# Varying a Minibinder Against a DUF6916 Protein

Our starting design was an 80-residue minibinder, modeled against the strands and neighboring loops of a DUF6916 domain-containing protein from Gammaproteobacteria.

The starting binder: GGVKIKVKRIKEDEIYALVEFESGETFDAYFNFLPNGKVNGGIRKDQNLLAFNKLFKENYEEILEILLKIREEYLKEKAQ

The target: MSKGASVVKLTSSLFEDLIGQDVEVFTADGKHKLNELQVDAIDECKLNSNEFEGFSVTLTAKSNFPLTDDTYTLKHQKLGEMPLFLSAYEKDKYQIIISIKKEA

In silico complex, binder last:
Amino acid sequence: MSKGASVVKLTSSLFEDLIGQDVEVFTADGKHKLNELQVDAIDECKLNSNEFEGFSVTLTAKSNFPLTDDTYTLKHQKLGEMPLFLSAYEKDKYQIIISIKKEA
Amino acid sequence: GGVKIKVKRIKEDEIYALVEFESGETFDAYFNFLPNGKVNGGIRKDQNLLAFNKLFKENYEEILEILLKIREEYLKEKAQ
């Protein structure tokens, strides 16, 4: 996997910087653009612990092209290209859950 | 079903659990109930995300049924 010259860390602060901005949604292989999603909100998970830290990202679609629950490659200047699972929960609304292992 | 879920923590609409799939693969997973009655699930970035996402999608209905029962029992206990 890539441990190259540039490594993007998926933190809540990274996504907070993206609030109001659009991220591009591509097929999982990264080849075909399907939609754009605006980042709406970031919520810390209520069950965070000394072993597990997570947050959710809520996004709103910019077009009517429906995305099913699946893994897609999200692209943005600050994010790079990142395969993430999207869950649809309203007509144009999606959620991503991101979690980080805490050190023991 | 072939999916086993062992709850570690639960609060409101969130469940943190050890999930074992029929293949024997296990994941520490976080689940969040969505307003439309669906559940979303994620794991740590250092686990095999693509493997989990595939198995989660393939076993979604079974996972949802198990998690709904767990949440219903939790809510009954909180109401007492």
């Amino acid at each position: 996997m890539s441990k190259g010259a540039s490594v993007v860390k998926l933190t809540s602060s990274l996504f907070e910087d993206l609030i109001g901005q659009d991220v591009e949604v591509f097929t999982a292989d990264g080849k075909h653009k399907l939609n754009e999603l605006q980042v709406d909100a970031i919520d810390e998970c209520k069950l965070n612990s000394n072993e597990f830290e997570g947050f959710s990202v809520t996004l709103t679609a910019k077009s009517n092209f429906p995305l099913t629950d699946d893994t897609y490659t999200l692209k943005h200047q600050k994010l790079g290209e990142m395969p993430l699972f999207l869950s649809a929960y309203e007509k144009d609304k999606y959620q991503i859950i991101i979690s980080i292992k805490k050190e023991a | 079903g072939g999916v086993k879920i062992k709850v570690k923590r639960i609060k409101e609409d969130e469940i943190y659990a050890l999930v074992e799939f029929e293949s024997g693969e296990t994941f520490d997973a976080y689940f969040n109930f969505l307003p439309n009655g669906k559940v979303n699930g994620g794991i740590r970035k250092d686990q095999n995300l693509l493997a989990f996402n595939k198995l989660f999608k393939e076993n979604y209905e079974e996972i949802l049924e198990i998690l709904l029962k767990i949440r219903e029992e939790y809510l009954k206990e909180k109401a007492q």

The binder's fourth strand ran through the middle of the interface, making backbone hydrogen bonds to target Ser99 and placing Lys38 and Asn40 against the target's surface. On one side, the binder's first three strands met the target loop around Cys45, Lys46 and Leu47. On the other, its helix rested against target Phe85 and Asp70.

Every structure and binding effect here was computed, and none was tested experimentally. Each design was built on the best one so far, the incumbent, and compared with it.

## 1. Gly41Tyr/Lys45Tyr

First up was Gly41Tyr/Lys45Tyr, and the resulting binder was predicted to be about as tight as the start. Binder Tyr41 reached target Phe85, while Tyr45 gave up target Leu10 but kept its backbone bond to Ser99. Binder Glu14 also lost its salt bridge to target Lys46. Gains and losses may have canceled, and the start remained the incumbent.

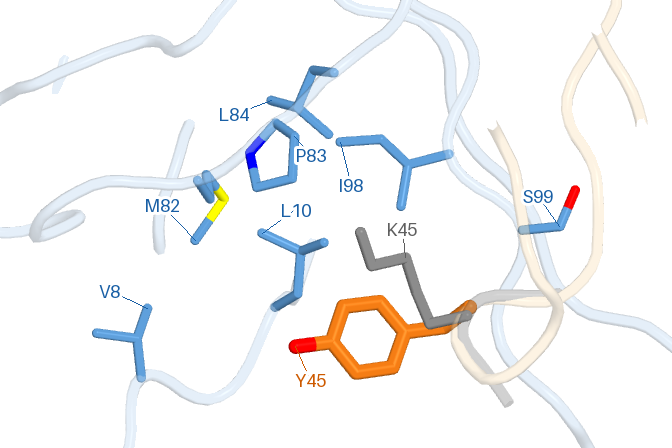
Lys45Tyr is shown with the old side chain in gray, the new in orange, and target residues including Leu10 and Ser99 in blue. Each close-up shows one of several predicted models, with close polar atoms joined by dashes; a bond that most other predictions lack is treated as absent in the text.

## 2. Glu12Leu

Glu12Leu left predicted affinity essentially as it was. In this binder loop, leucine still touched target Lys46 but could not replace glutamate's salt bridge, which suggested that the charge pair contributed little. The mutation was not kept.

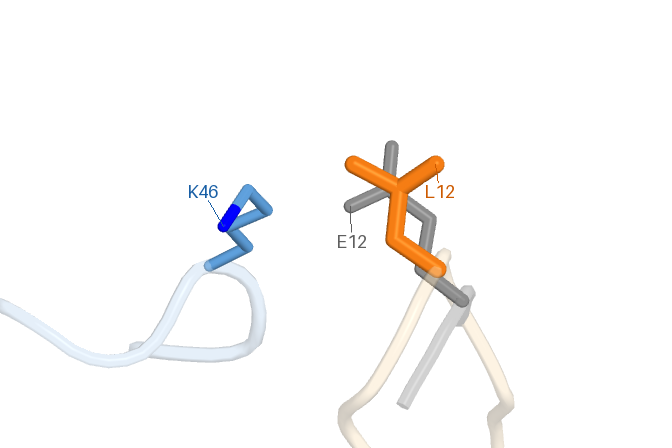
Glu12Leu is shown beside target Lys46.

## 3. Glu14Asp

Given Glu14Asp, binding was expected to diminish. From the binder's second strand, Glu14 had lain against target Cys45, Lys46 and Leu47, hydrogen-bonding to the loop's backbone and pairing with Lys46's charge. Aspartate keeps the charge but is one carbon shorter, so reach probably mattered. The variant could not be placed reliably on the target and was dropped.

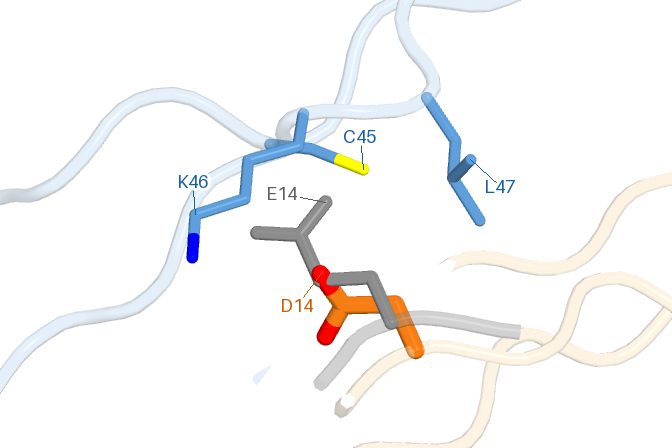
Glu14Asp is shown with target Cys45, Lys46 and Leu47.

## 4. Gly2Lys/Lys11Thr/Asn40Gln

Taken together, Gly2Lys/Lys11Thr/Asn40Gln appeared to disfavor modeled binding. Binder Gly2 had made no lasting contact, Lys11 had touched target Lys46 and Leu47, and binder Asn40 had hydrogen-bonded to target Ser87 and Gln95. A longer amide might have upset those bonds, but with no dependable structure and the mutations combined, the cause stayed open. The incumbent stood.

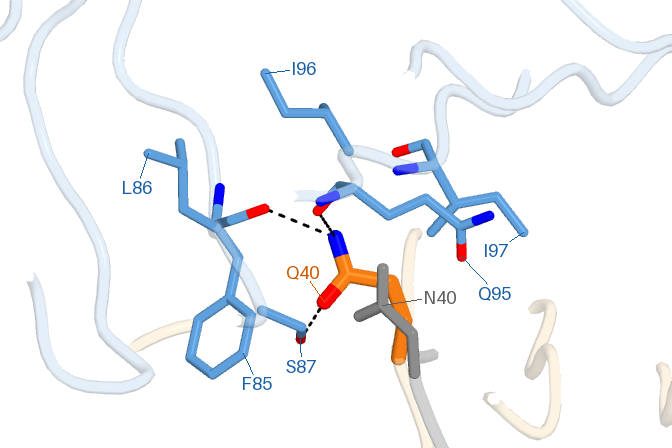
Asn40Gln is shown among target residues including Ser87, Gln95 and Ile97.

## 5. Tyr30Val

Next came Tyr30Val, giving a binder computed to be about as tight as the incumbent. On the binder's third strand, tyrosine had covered target Cys45, Leu47, Phe52 and Ile97. Valine reached only Phe52, while binder Leu50 picked up target Pro83. The aromatic ring seemed dispensable, though valine was not adopted.

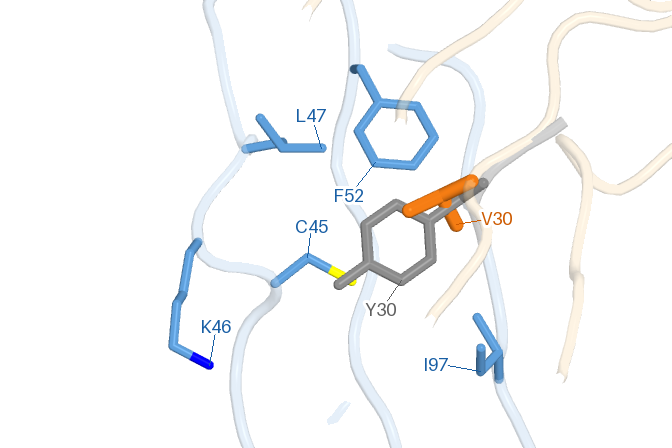
Tyr30Val is shown with target Cys45, Lys46, Leu47, Phe52 and Ile97.

## 6. Lys11Tyr/Glu14Ile/Phe56Val

Lys11Tyr/Glu14Ile/Phe56Val weakened predicted affinity and was set aside. Binder Lys11 and Glu14 had both met the target's Lys46 loop, and helix residue Phe56 had leaned on target Phe85. Isoleucine cannot make glutamate's side-chain hydrogen bonds, and valine lacks phenylalanine's reach. Either could have mattered, but no trustworthy complex emerged.

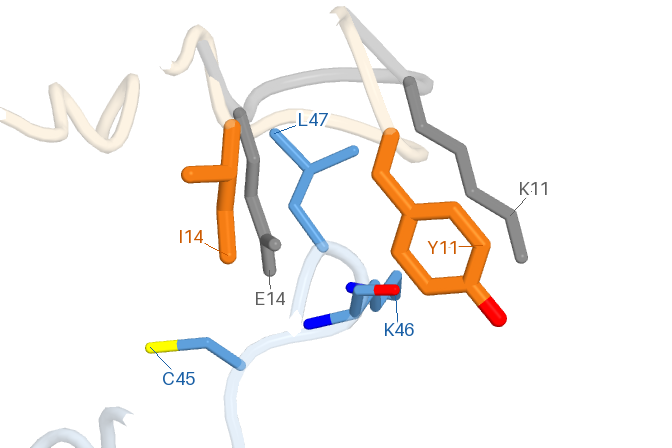
Glu14Ile and Lys11Tyr are overlaid on the earlier design's pose, beside target Cys45, Lys46 and Leu47.

## 7. Lys57Ser

With Lys57Ser, the expectation was weaker binding. Lys57, on the binder's helix, had formed a salt bridge with target Asp70. Short, neutral serine cannot supply that pairing, a plausible explanation, although the variant's placement was uncertain. Lysine stayed.

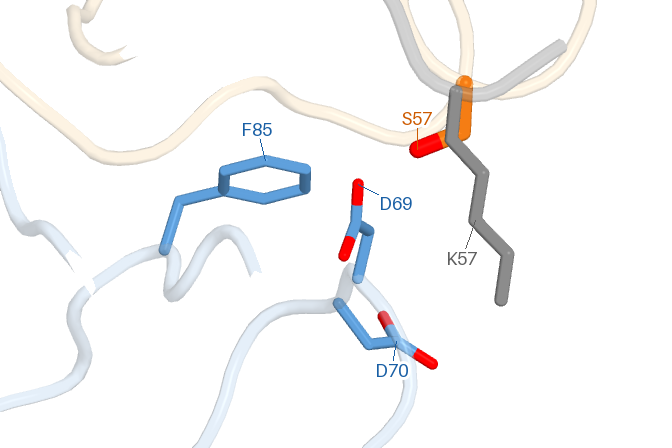
Lys57Ser is overlaid on the earlier design's pose, near target Asp69, Asp70 and Phe85.

## 8. Ile43Ala

On its own, Ile43Ala appeared to favor modeled binding strongly, and this design became the incumbent. On the binder's fourth strand, Ile43 had made a backbone hydrogen bond to target Ser99, which alanine only grazed. Binder Leu50 gained target Pro83, and binder Glu14 lost its salt bridge. These contacts did not explain so large a gain, though a smaller side chain may have let the binder settle differently.

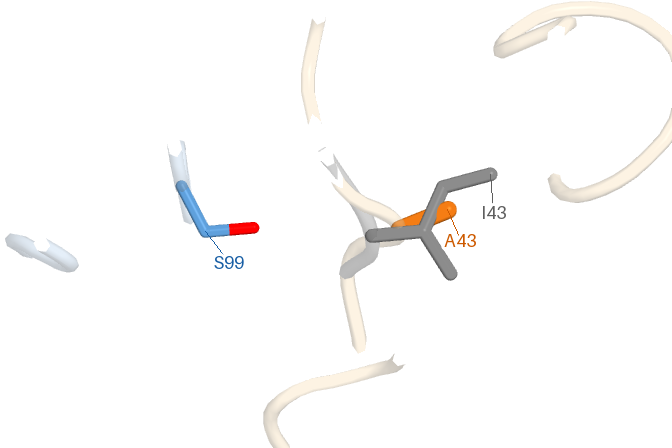
Ile43Ala is shown next to target Ser99.

## 9. Tyr30Leu

The mutation evaluated next was Tyr30Leu, and the result was a tighter predicted binder, which was carried forward. Leucine retained target Cys45 and Ile97, while binder Asn32 gained target Ile97 and binder Arg44 gained target Ile100. Recall that valine had been neutral in an earlier background. A medium-sized aliphatic side chain perhaps fitted this nonpolar patch better than either a bulky ring or a short branch.

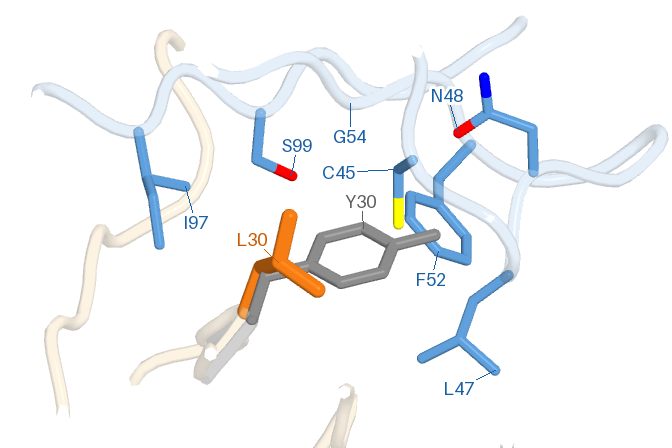
Tyr30Leu is shown among target residues including Cys45, Phe52 and Ile97.

## 10. Lys45Trp

Lys45Trp made little difference to predicted affinity and was not kept. From its binder loop, tryptophan retained target Leu10 and traded Ile100 for Met82 and Leu84. The backbone bond to target Ser99 persisted, and may have mattered more than side-chain bulk.

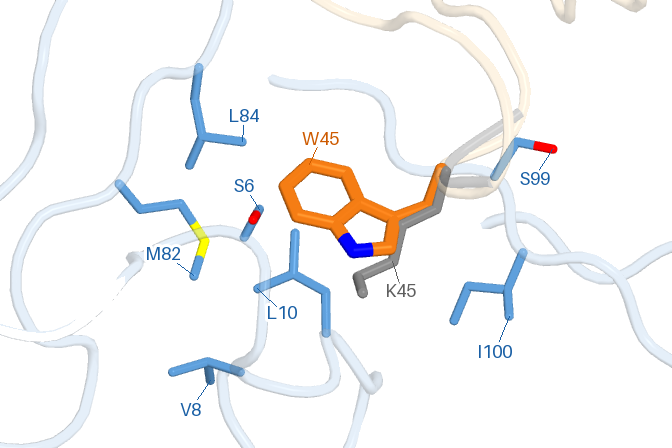
Lys45Trp is shown with target residues including Leu10, Met82, Leu84 and Ser99.

## 11. Lys11Ser/Gly41Thr

Given Lys11Ser/Gly41Thr, binding was expected to improve, and both mutations joined the incumbent. Binder Ser11 largely withdrew from target Lys46 and Leu47, while Thr41, on the fourth strand, just brushed target Phe85 and Ile97. Binder Asn36 gained a hydrogen bond to the backbone of target Ala88, and Glu14 lost its bond to target Leu47. Removing a positive charge near Lys46 could have helped, as could threonine's preference for strands, but neither mutation was tried alone.

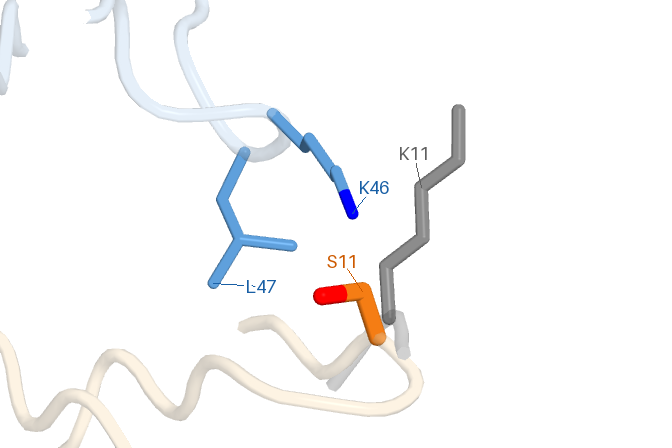
Lys11Ser is shown beside target Lys46 and Leu47.

## 12. Phe56Val

Taken alone, Phe56Val appeared to disfavor computed binding severely and was rejected. With valine, this helix position lost its hold on target Phe85, and binder Arg44 also came away from target Ile100. The large ring seemed necessary to span the gap between helix and target.

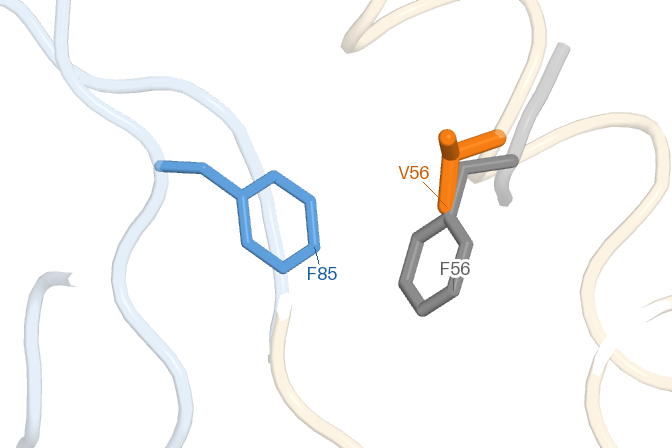
Phe56Val is shown opposite target Phe85.

## 13. Tyr16Arg/Asn32Met/Lys45Ile

Then came Tyr16Arg/Asn32Met/Lys45Ile, yielding a binder predicted to be tighter than the incumbent, which it replaced. On the binder's second strand, Arg16 kept tyrosine's contact with target Phe52 and added a salt bridge to Glu51. On the third, Met32 exchanged a hydrogen bond to target Gln95 for contact with Cys45 and Ser56, retaining Ile97. Binder Ile45 touched target Ile100 as well as Leu10. Each change looked chemically suitable, but their contributions could not be separated.

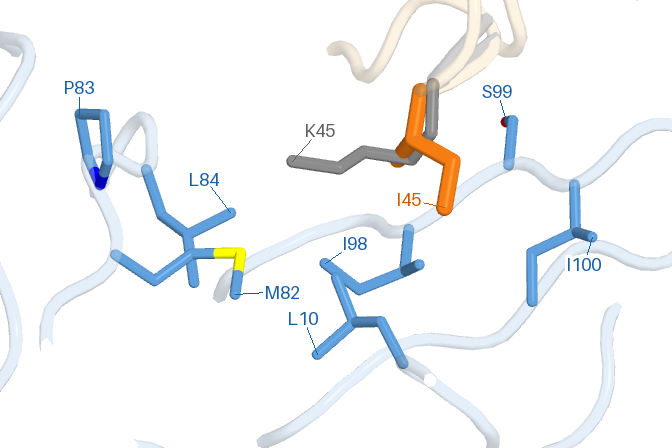
Lys45Ile is shown among target residues including Leu10, Ser99 and Ile100.

## 14. Ile45Gln

Ile45Gln left computed affinity about where it was, so isoleucine stayed. Glutamine swapped target Ile100 for Ile98, preserving the Leu10 contact and the backbone bond to Ser99. Once again, this position seemed to accept very different side chains.

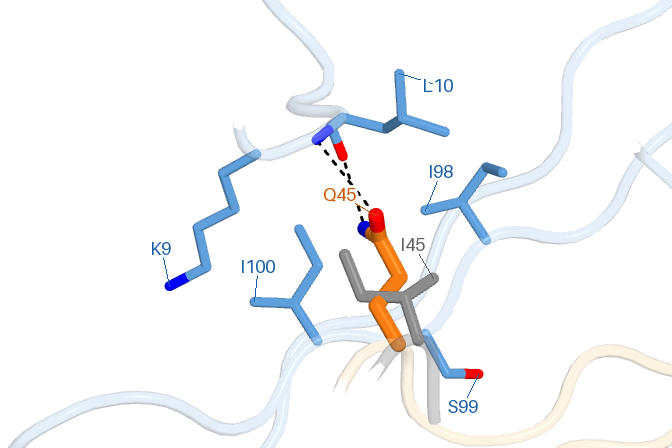
Ile45Gln is shown with target residues including Leu10, Ile98 and Ile100.

## 15. Glu14Ile/Asn36Leu/Asp46Glu

With Glu14Ile/Asn36Leu/Asp46Glu, expected binding fell, and the incumbent held. Binder Ile14 still met target Cys45 and Leu47 but lost the hydrogen bond to Lys46. In the binder's loops, Leu36 gave up asparagine's bonds to target Ala88 and Tyr89, while Glu46 gained one to target Lys101. All of these bonds involved the target's backbone, and the losses probably outweighed the gain.

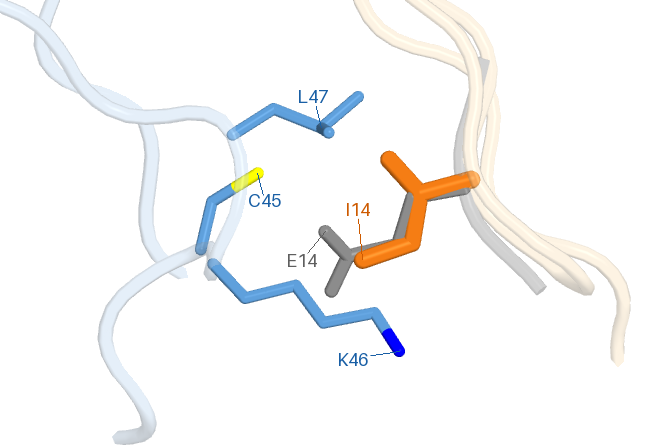
Glu14Ile is shown against target Cys45, Lys46 and Leu47.

## 16. Lys38Leu/Leu50Ala

As a pair, Lys38Leu/Leu50Ala appeared to disfavor predicted binding heavily and was discarded. Binder Lys38 had paired with target Asp69 and hydrogen-bonded to Ala88's backbone, neither of which a leucine side chain can do. Alanine shortened the helix residue that had touched target Pro83. The complex could not be modeled with confidence, and either mutation might have been responsible.

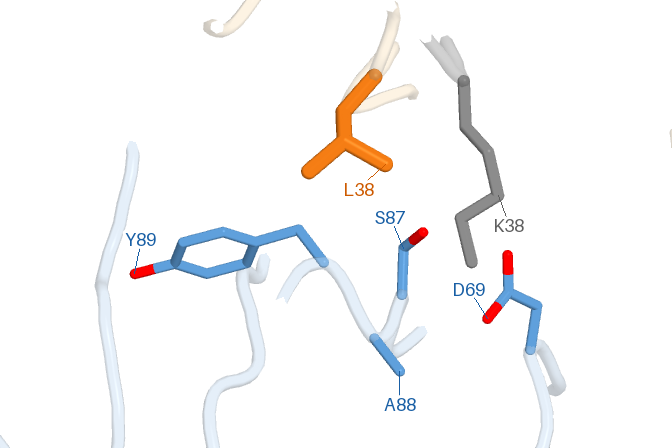
Lys38Leu is overlaid on the earlier design's pose, near target Asp69, Ser87, Ala88 and Tyr89.

## 17. Arg16Lys/Phe56Ile

Here the pair was Arg16Lys/Phe56Ile, and the resulting binder was predicted to be far looser than the incumbent. Binder Lys16 kept target Phe52 but missed the Glu51 salt bridge. Binder Ile56 lost target Phe85, and Gly42 lost its backbone bond to target Ser99. The earlier valine result made position 56 the likelier cause, without clearing Lys16. Neither mutation was kept.

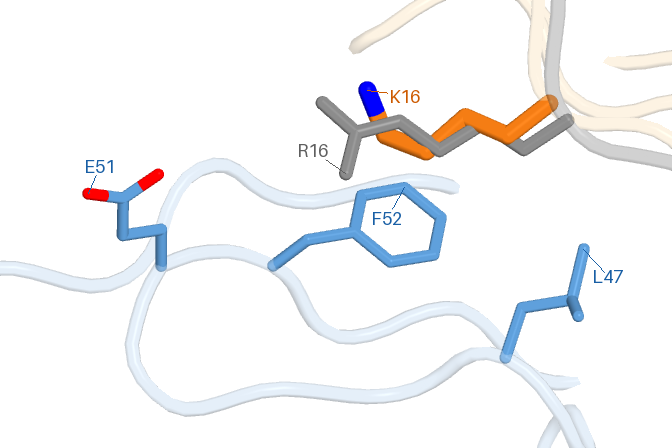
Arg16Lys is shown with target Leu47, Glu51 and Phe52.

## What this target wants

The best overall was design 13, predicted to bind far better than the start through a confidently modeled interface. It carried Lys11Ser/Tyr16Arg/Tyr30Leu/Asn32Met/Gly41Thr/Ile43Ala/Lys45Ile.

Its sequence: GGVKIKVKRISEDEIRALVEFESGETFDALFMFLPNGKVNTGARIDQNLLAFNKLFKENYEEILEILLKIREEYLKEKAQ

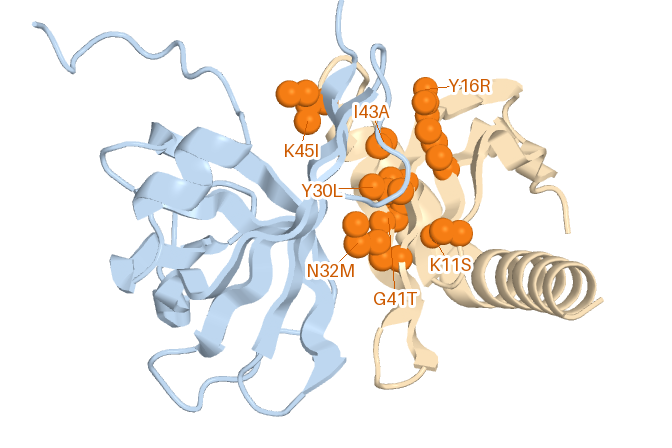
The whole final complex is shown with the target in pale blue, the binder in pale orange, and side chains that differ from the start as orange spheres.

So what did the predictions favor? Single mutations gave the clearest answers: an aromatic Phe56 against target Phe85, a positive Lys57 beside target Asp70, and a Glu14 long enough to reach the backbone of target Lys46. They also favored a small alanine at binder position 43, and leucine at position 30 over the target's Cys45 and Ile97 patch.

Combined mutations gave more tentative support to binder Lys38 near target Asp69, Arg16 near target Glu51, nonpolar Met32 near target Ile97, hydrogen-bonding asparagines at binder positions 36 and 40, and the Ser11 and Thr41 pair. Binder position 45 tolerated varied side chains while its backbone held target Ser99.

The changes to avoid, by these predictions, were shortening Glu14, replacing the ring at position 56 with a smaller branched side chain, and stripping the binder of the positive charges that faced target Asp69 and Asp70.